Scientist: The target is the manganese transport regulator from Micrococcaceae: MSTPHPTGSLTTSEEDYLKALYTLTEWDDSEVSTGVLADQLGLSPASVTSMIQKLAGKNLVHHVPRKSVSLSDSGRREALRMVRRHRLLETFLRDELGYGWDEVHDEAEALEHTVSDRFITALDARLGHPRRDPHGDAIPAADGTLPVSKAIRLDRFAGKEAIIDRISDEDPEFLRRAAAQGLVPGARIKLPHQLDYIEASLIWVHVGAGV

The starting minibinder is: MSSSPETREALRAIFIEALRVLIDEGADDDPEALRVLFDQMRIARDDPENGERIIRDVARMAAEAARR

Here is the predicted structure of the unmutated complex.
Amino acid sequence: MSTPHPTGSLTTSEEDYLKALYTLTEWDDSEVSTGVLADQLGLSPASVTSMIQKLAGKNLVHHVPRKSVSLSDSGRREALRMVRRHRLLETFLRDELGYGWDEVHDEAEALEHTVSDRFITALDARLGHPRRDPHGDAIPAADGTLPVSKAIRLDRFAGKEAIIDRISDEDPEFLRRAAAQGLVPGARIKLPHQLDYIEASLIWVHVGAGV
Amino acid sequence: MSSSPETREALRAIFIEALRVLIDEGADDDPEALRVLFDQMRIARDDPENGERIIRDVARMAAEAARR
Repeated sequence: MSTPHPTGSLTTSEEDYLKALYTLTEWDDSEVSTGVLADQLGLSPASVTSMIQKLAGKNLVHHVPRKSVSLSDSGRREALRMVRRHRLLETFLRDELGYGWDEVHDEAEALEHTVSDRFITALDARLGHPRRDPHGDAIPAADGTLPVSKAIRLDRFAGKEAIIDRISDEDPEFLRRAAAQGLVPGARIKLPHQLDYIEASLIWVHVGAGV
Repeated sequence: MSSSPETREALRAIFIEALRVLIDEGADDDPEALRVLFDQMRIARDDPENGERIIRDVARMAAEAARR
């Protein structure tokens, strides 16, 4: 039953913090302050500071006071475990149960802490070991490996035509508007686009073959 | 069988309730219980009007599987 890092030793809140640290840095190399983390989690700065100190005491994060918070190697492993659970659940909810891509996040959040590792393994196998979730985000393999991505943010893309790799799921209303315009992973987009700066900052693209 | 918004909502409700039952019974890590869950969800996609019966059947079969 035991593993090198005991399953279930972390609280739901601890798992949420580690996952948030990963996702905030997944597509942006910016340093994460406790303020940014508080904003992301919808929590008070005092609560976030207290939890970061606790996680640092468990060697799950590195905290430079008044500057940045980052994942340790063990913190990253726990974060990727939760990211995998979240993204497999989202993919199942969309593909098998017909959830909209603007709906999968909240339901996956409700389930990810409570389902077993065996359930997640069965889910992965049923889905055919998917590599991308409904929003185009990478699904970590069971060993934590990730596909390499060369996608860049649309507001920084200079080419004439691109293919959408992923769209941030932070804003469900934008996801609904994007879908209504056919702006989904895999779709072509021609430049100049009609999106404003904020909207363009939520989309990642690459130059497609044959363009 | 139309894939209406009501049909999709019913399917969600069936799955979430069945999964909640498995978690409550401690069966969400039993291979047979999981097979039953996924098999019944495939069937429920085609017959969501019988959702309550399907949920009861999934719960019963999953509980029986978990006792092995």

Every structure and change in binding here is a prediction, not a measurement.

What happens with L to F at position 19 and R to K at position 42 of the binder?

Colleague: The pair is predicted to be damaging. The swaps enlarge a hydrophobic side chain in helix 1 and keep a positive charge in helix 2. Neither design can be placed reliably on the target, so contacts offer no explanation. The start remains the template, the design we build on.

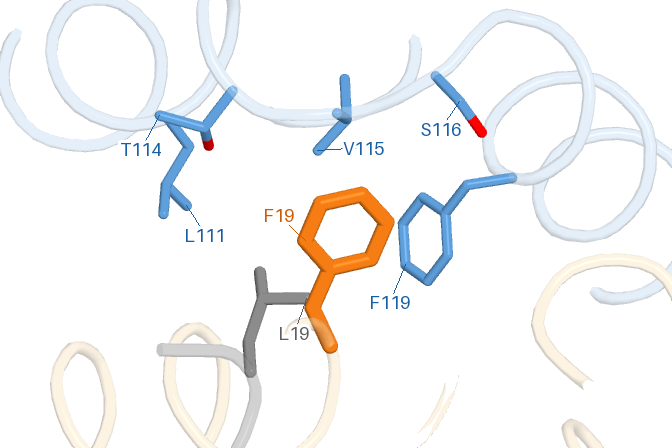
L to F at binder position 19, with the old side chain gray, the new one orange, and target L111, V115, S116 and F119 blue. The close-ups each come from a single predicted structure, whose polar contacts are dashed; the text follows the consensus of the predictions, so the two can differ.

Scientist: What about D to L at position 28?

Colleague: It is inferior by the score and is dropped. A loop trades a negative charge for a hydrophobic group, but the binding arrangement stays uncertain, and so does the reason.

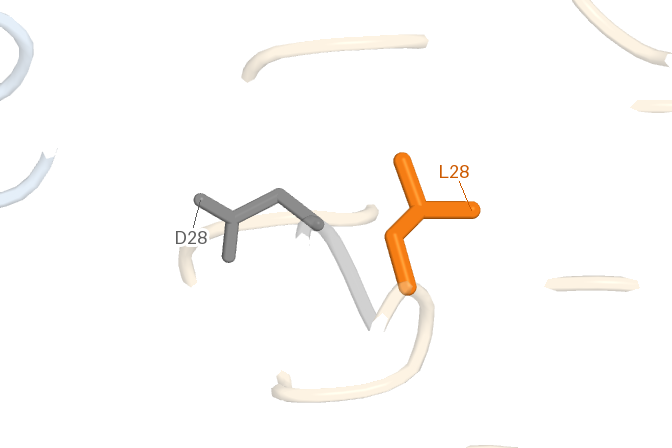
D to L at binder position 28, with the old binder overlaid on the new pose and no target residue near enough to draw.

Scientist: And P to W at position 31?

Colleague: That swap is expected to reduce affinity, so proline stays. It adds a bulky aromatic ring to helix 2, again without trustworthy contacts to interpret.

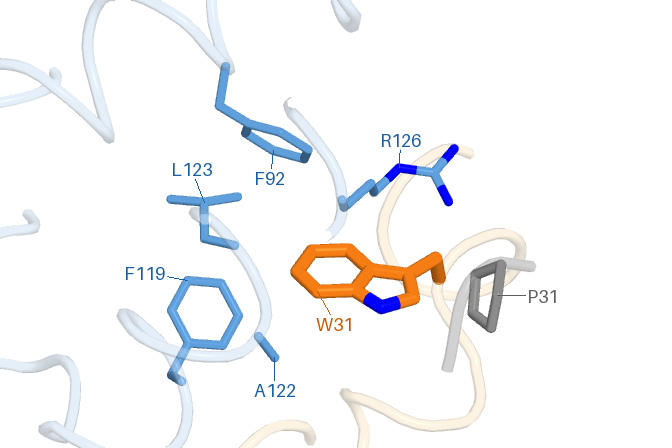
P to W at binder position 31, with the old binder overlaid on the new pose, beside target F92, F119 and L123.

Scientist: How does L to F at position 37 fare?

Colleague: It is predicted to be advantageous. The binder now takes a well-defined position, with F37 in helix 2 resting against target F119. The larger, flat ring probably meets that aromatic side chain better than leucine can. This variant becomes the template.

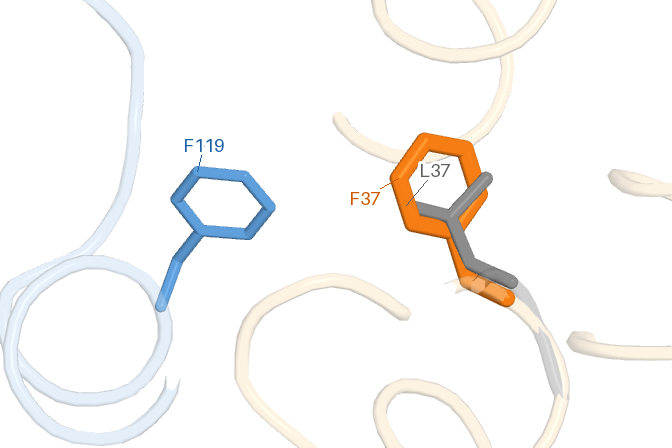
L to F at binder position 37, beside target F119.

Scientist: Take D to S at position 28 with L to M at position 34.

Colleague: Together they are expected to reduce affinity sharply. In the template, the binder's D28 hydrogen-bonds with target S116 and lies against F119, while L34 in helix 2 contacts target R118 and F119. The variant has no dependable placement and is discarded. Shortening the loop residue or replacing branched leucine with flexible methionine could each disturb this patch.

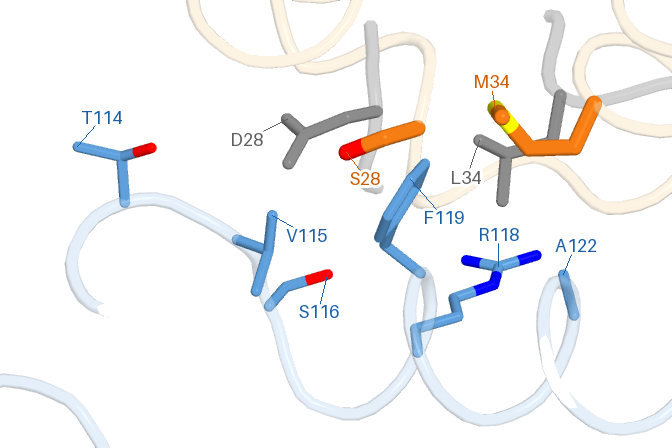
D to S at binder position 28 and L to M at position 34, near target S116, R118 and F119.

Scientist: What of D to N at positions 28 and 30, plus F to L at position 37?

Colleague: That is far inferior by the score, and the template stands. The binder's loop loses the charges of D28, beside target S116, and D30, which only grazes target R118. The ring against target F119 goes too, and placement becomes uncertain. Restoring leucine undoes the earlier gain and probably contributes, though the loop swaps may as well.

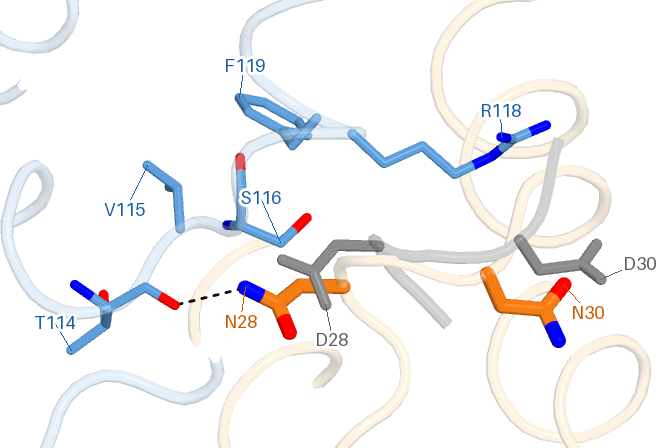
D to N at binder positions 28 and 30, near target S116, R118 and F119.

Scientist: And L to P at position 34 with M to G at position 41?

Colleague: They are predicted to be severely damaging, and neither is kept. Binder L34 covers target R118 and F119, and binder M41 meets target F92. Proline and glycine offer less hydrophobic surface and tend to destabilize helices, which may be why the variant finds no clear position.

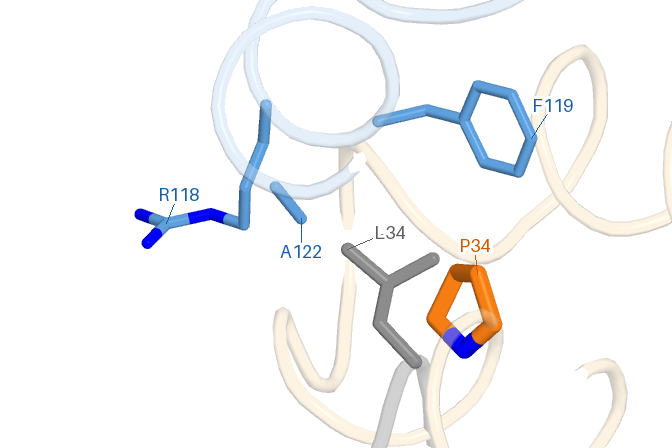
L to P at binder position 34, overlaid on the template's pose, near target R118, F119 and A122.

Scientist: Suppose we make L to K at position 34 and R to H at position 45.

Colleague: This is expected to reduce affinity greatly, so the template is unchanged. Lysine brings a charge to leucine's place beside target R118 and F119. Histidine, shorter and mostly neutral, is unlikely to preserve the salt bridge from R45 in helix 2 to target E96. Either could explain why the modelled complex becomes unreliable.

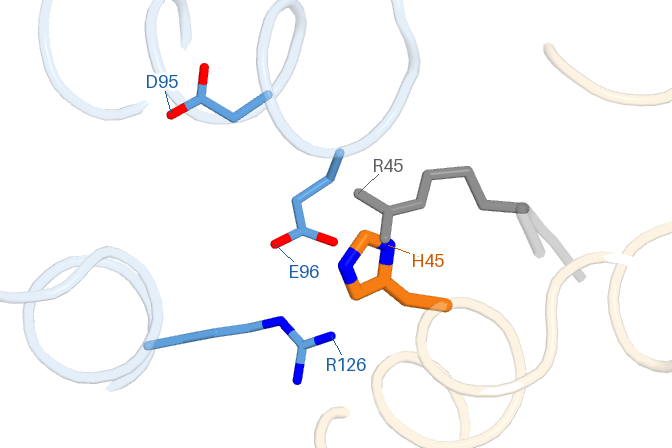
R to H at binder position 45, overlaid on the template's pose, near target D95, E96 and R126.

Scientist: What follows from R to Y at position 12 and L to W at position 19?

Colleague: The variant is inferior by the score and is set aside. In the template's helix 1, R12 lies against target Y99 and forms a salt bridge with E103, while binder L19 touches target L111 and F119. Tyrosine lacks the charge and tryptophan may be too bulky, but the new arrangement is too uncertain to tell.

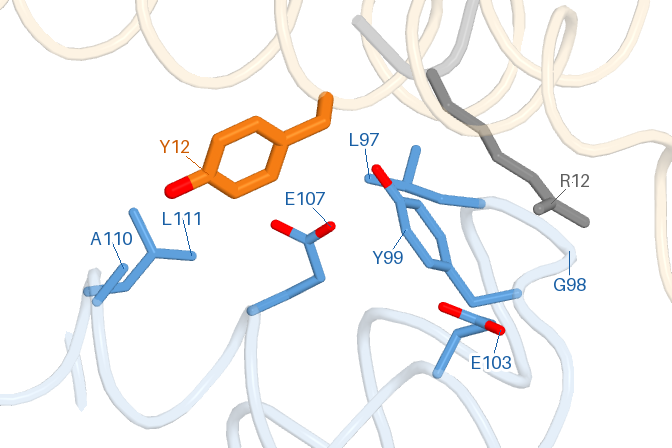
R to Y at binder position 12, near target Y99, E103 and E107.

Scientist: Consider S to D at position 3, L to Y at position 19 and I to R at position 23.

Colleague: That combination is expected to enhance affinity greatly and becomes the template. Where leucine met target L111 and F119, binder Y19 contacts T114, V115 and F119 and hydrogen-bonds to the backbone and side chain of target S116. Further along helix 1, R23 only brushes target T114, whereas isoleucine rested on T114 and V115. Loop position 3 makes no lasting contact either way.

The binder also shifts. Its R8 gains contact with target Y99 and E103, and its L11 with Y99. Its R12 leaves target Y99, its F15 leaves target L97, and its D28 backbone loses a hydrogen bond to target S116. Tyrosine, offering both a ring and a hydroxyl, seems the likeliest contributor, but no variant isolates it.

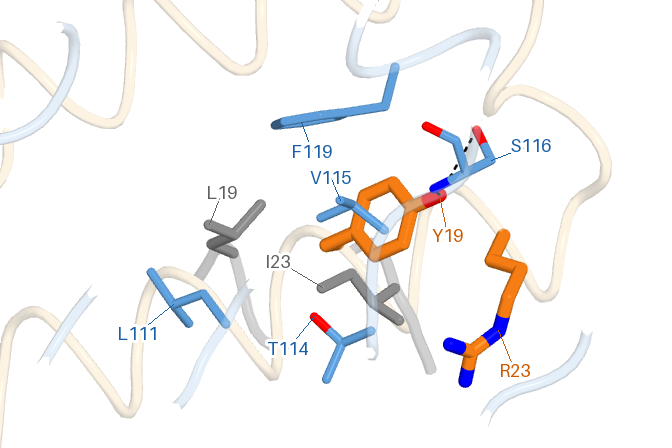
L to Y at binder position 19 and I to R at position 23, near target T114, V115, S116 and F119.

Scientist: How about M to T at position 1, R to I at position 8 and Y to W at position 19?

Colleague: These are predicted to be highly damaging, and none carries forward. They replace the binder's terminal M1 beside target G98, remove the helix 1 arginine that pairs with target E103, and take away the hydroxyl near target S116. With the variant's placement unresolved, the loss cannot be apportioned.

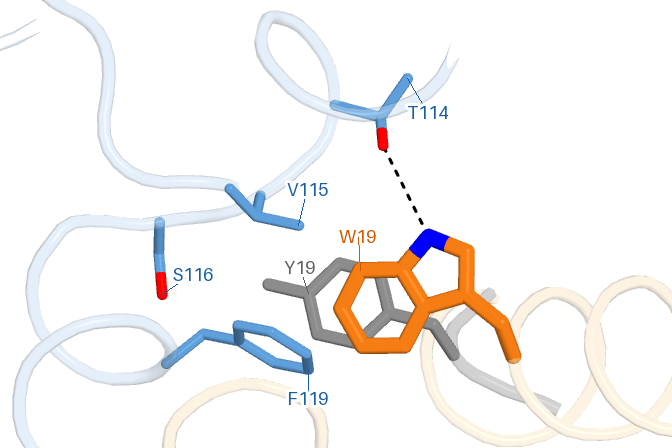
Y to W at binder position 19, near target T114, V115, S116 and F119.

Scientist: And R to H at position 12, with I to W at position 16 and L to W at position 34?

Colleague: They are predicted to be tolerated, with essentially no change, so the template stays. Binder H12 hydrogen-bonds to target E107, where arginine formed a salt bridge and touched A110. W16 in helix 1 keeps isoleucine's contact with target L111 and adds T114 and V115. Binder W34 covers target F119 and A122, as leucine does. Meanwhile, binder L11 leaves target Y99, and binder Y19 loses target T114 and its bond to the S116 side chain. Gains and losses may cancel.

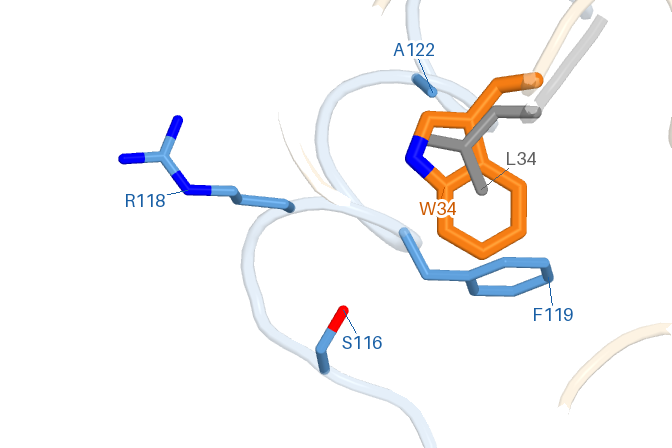
L to W at binder position 34, near target R118, F119 and A122.

Scientist: What do R to Y at position 8 and D to Q at position 39 do?

Colleague: The result is far inferior by the score and is not kept. Binder R8 forms a salt bridge with target E103, and D39 in helix 2 with target R126. Both replacements are neutral, and the binder no longer settles convincingly. Charge pairing probably matters at one or both sites.

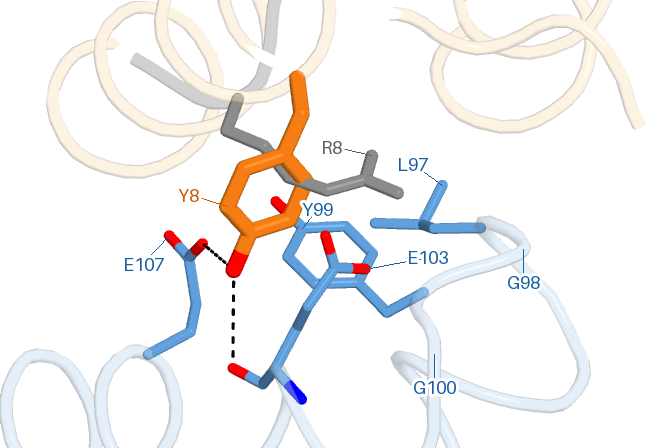
R to Y at binder position 8, near target Y99, E103 and E107.

Scientist: Then R to M at position 8 with F to H at position 15?

Colleague: The pair is expected to reduce affinity markedly, leaving the template in place. Methionine still touches target Y99 and E103 but cannot form the salt bridge. In helix 1, F15 nestles among target L111, V115 and F119, whereas histidine meets only Y99. Binder R12 and R45 gain packing against target E107 and Y99 respectively, while binder L11 and R42 lose theirs against Y99 and E96. Lost charge and lost hydrophobic contact are both plausible causes.

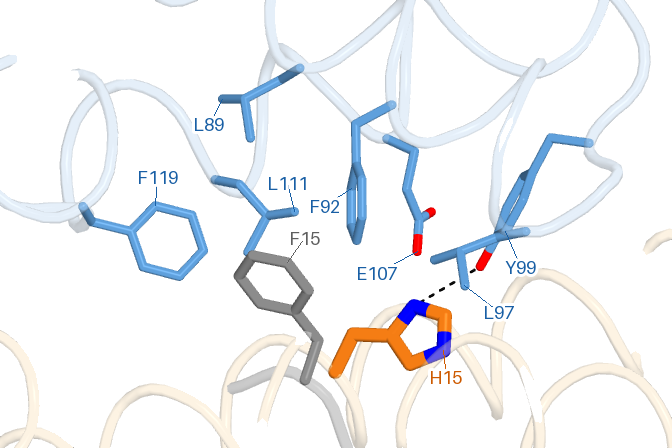
F to H at binder position 15, near target Y99, L111 and F119.

Scientist: What about S to I at position 2 and R to I at position 23?

Colleague: This variant is superior by the score and becomes the template. Serine had no stable contact, but I2 in the binder's terminal loop lies against target G98 and Y99, with a backbone-to-backbone hydrogen bond to G98. Binder I23 gives up arginine's glancing contact with target T114, and binder Y19 also leaves T114. The contacts suggest position 2 supplies the gain, though the swaps are not separated.

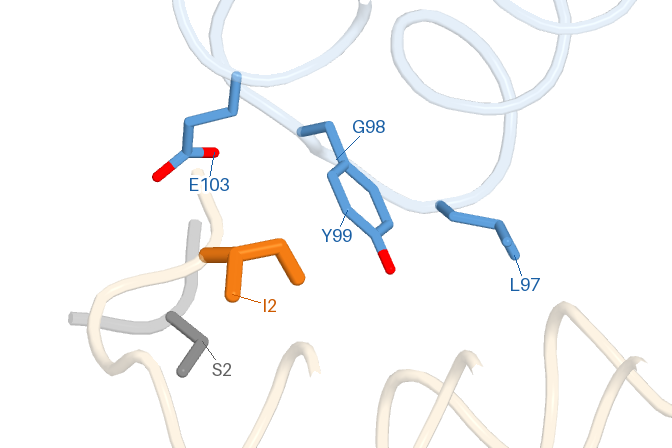
S to I at binder position 2, near target G98 and Y99.

Scientist: Which design is best overall?

Colleague: That latest template, far superior to the start by the score. It carries I2, D3, Y19 and F37: MIDSPETREALRAIFIEAYRVLIDEGADDDPEALRVFFDQMRIARDDPENGERIIRDVARMAAEAARR

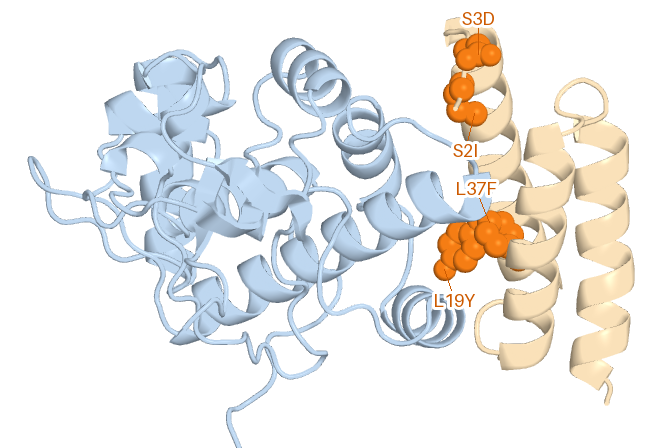
The final complex, with the target pale blue, the binder pale orange and side chains that differ from the start as orange spheres.

Scientist: So what does this target want from a binder?

Colleague: The predictions favor hydrophobic cover for target F92, L111, V115 and F119, supplied by binder F15, I16, L34, F37, F38 and M41. Phenylalanine at position 37 has the cleanest support, while tryptophan appears acceptable at 16 and 34. Binder Y19 adds hydrogen bonds to target S116, and binder I2 and L11 extend the interface to target Y99.

Around that core, they favor complementary charges: binder R8, R12 and R42 facing target E103, E107 and E96, and binder D39 facing target R126. Binder R45 now hydrogen-bonds to the backbone of target L97.

They disfavor leucine at 28 and tryptophan at 31, at least in the starting design. Judging only from combined swaps, they also argue against neutralizing 8 or 39, histidine at 15 or 45, phenylalanine or tryptophan at 19, methionine, lysine or proline at 34, and glycine at 41.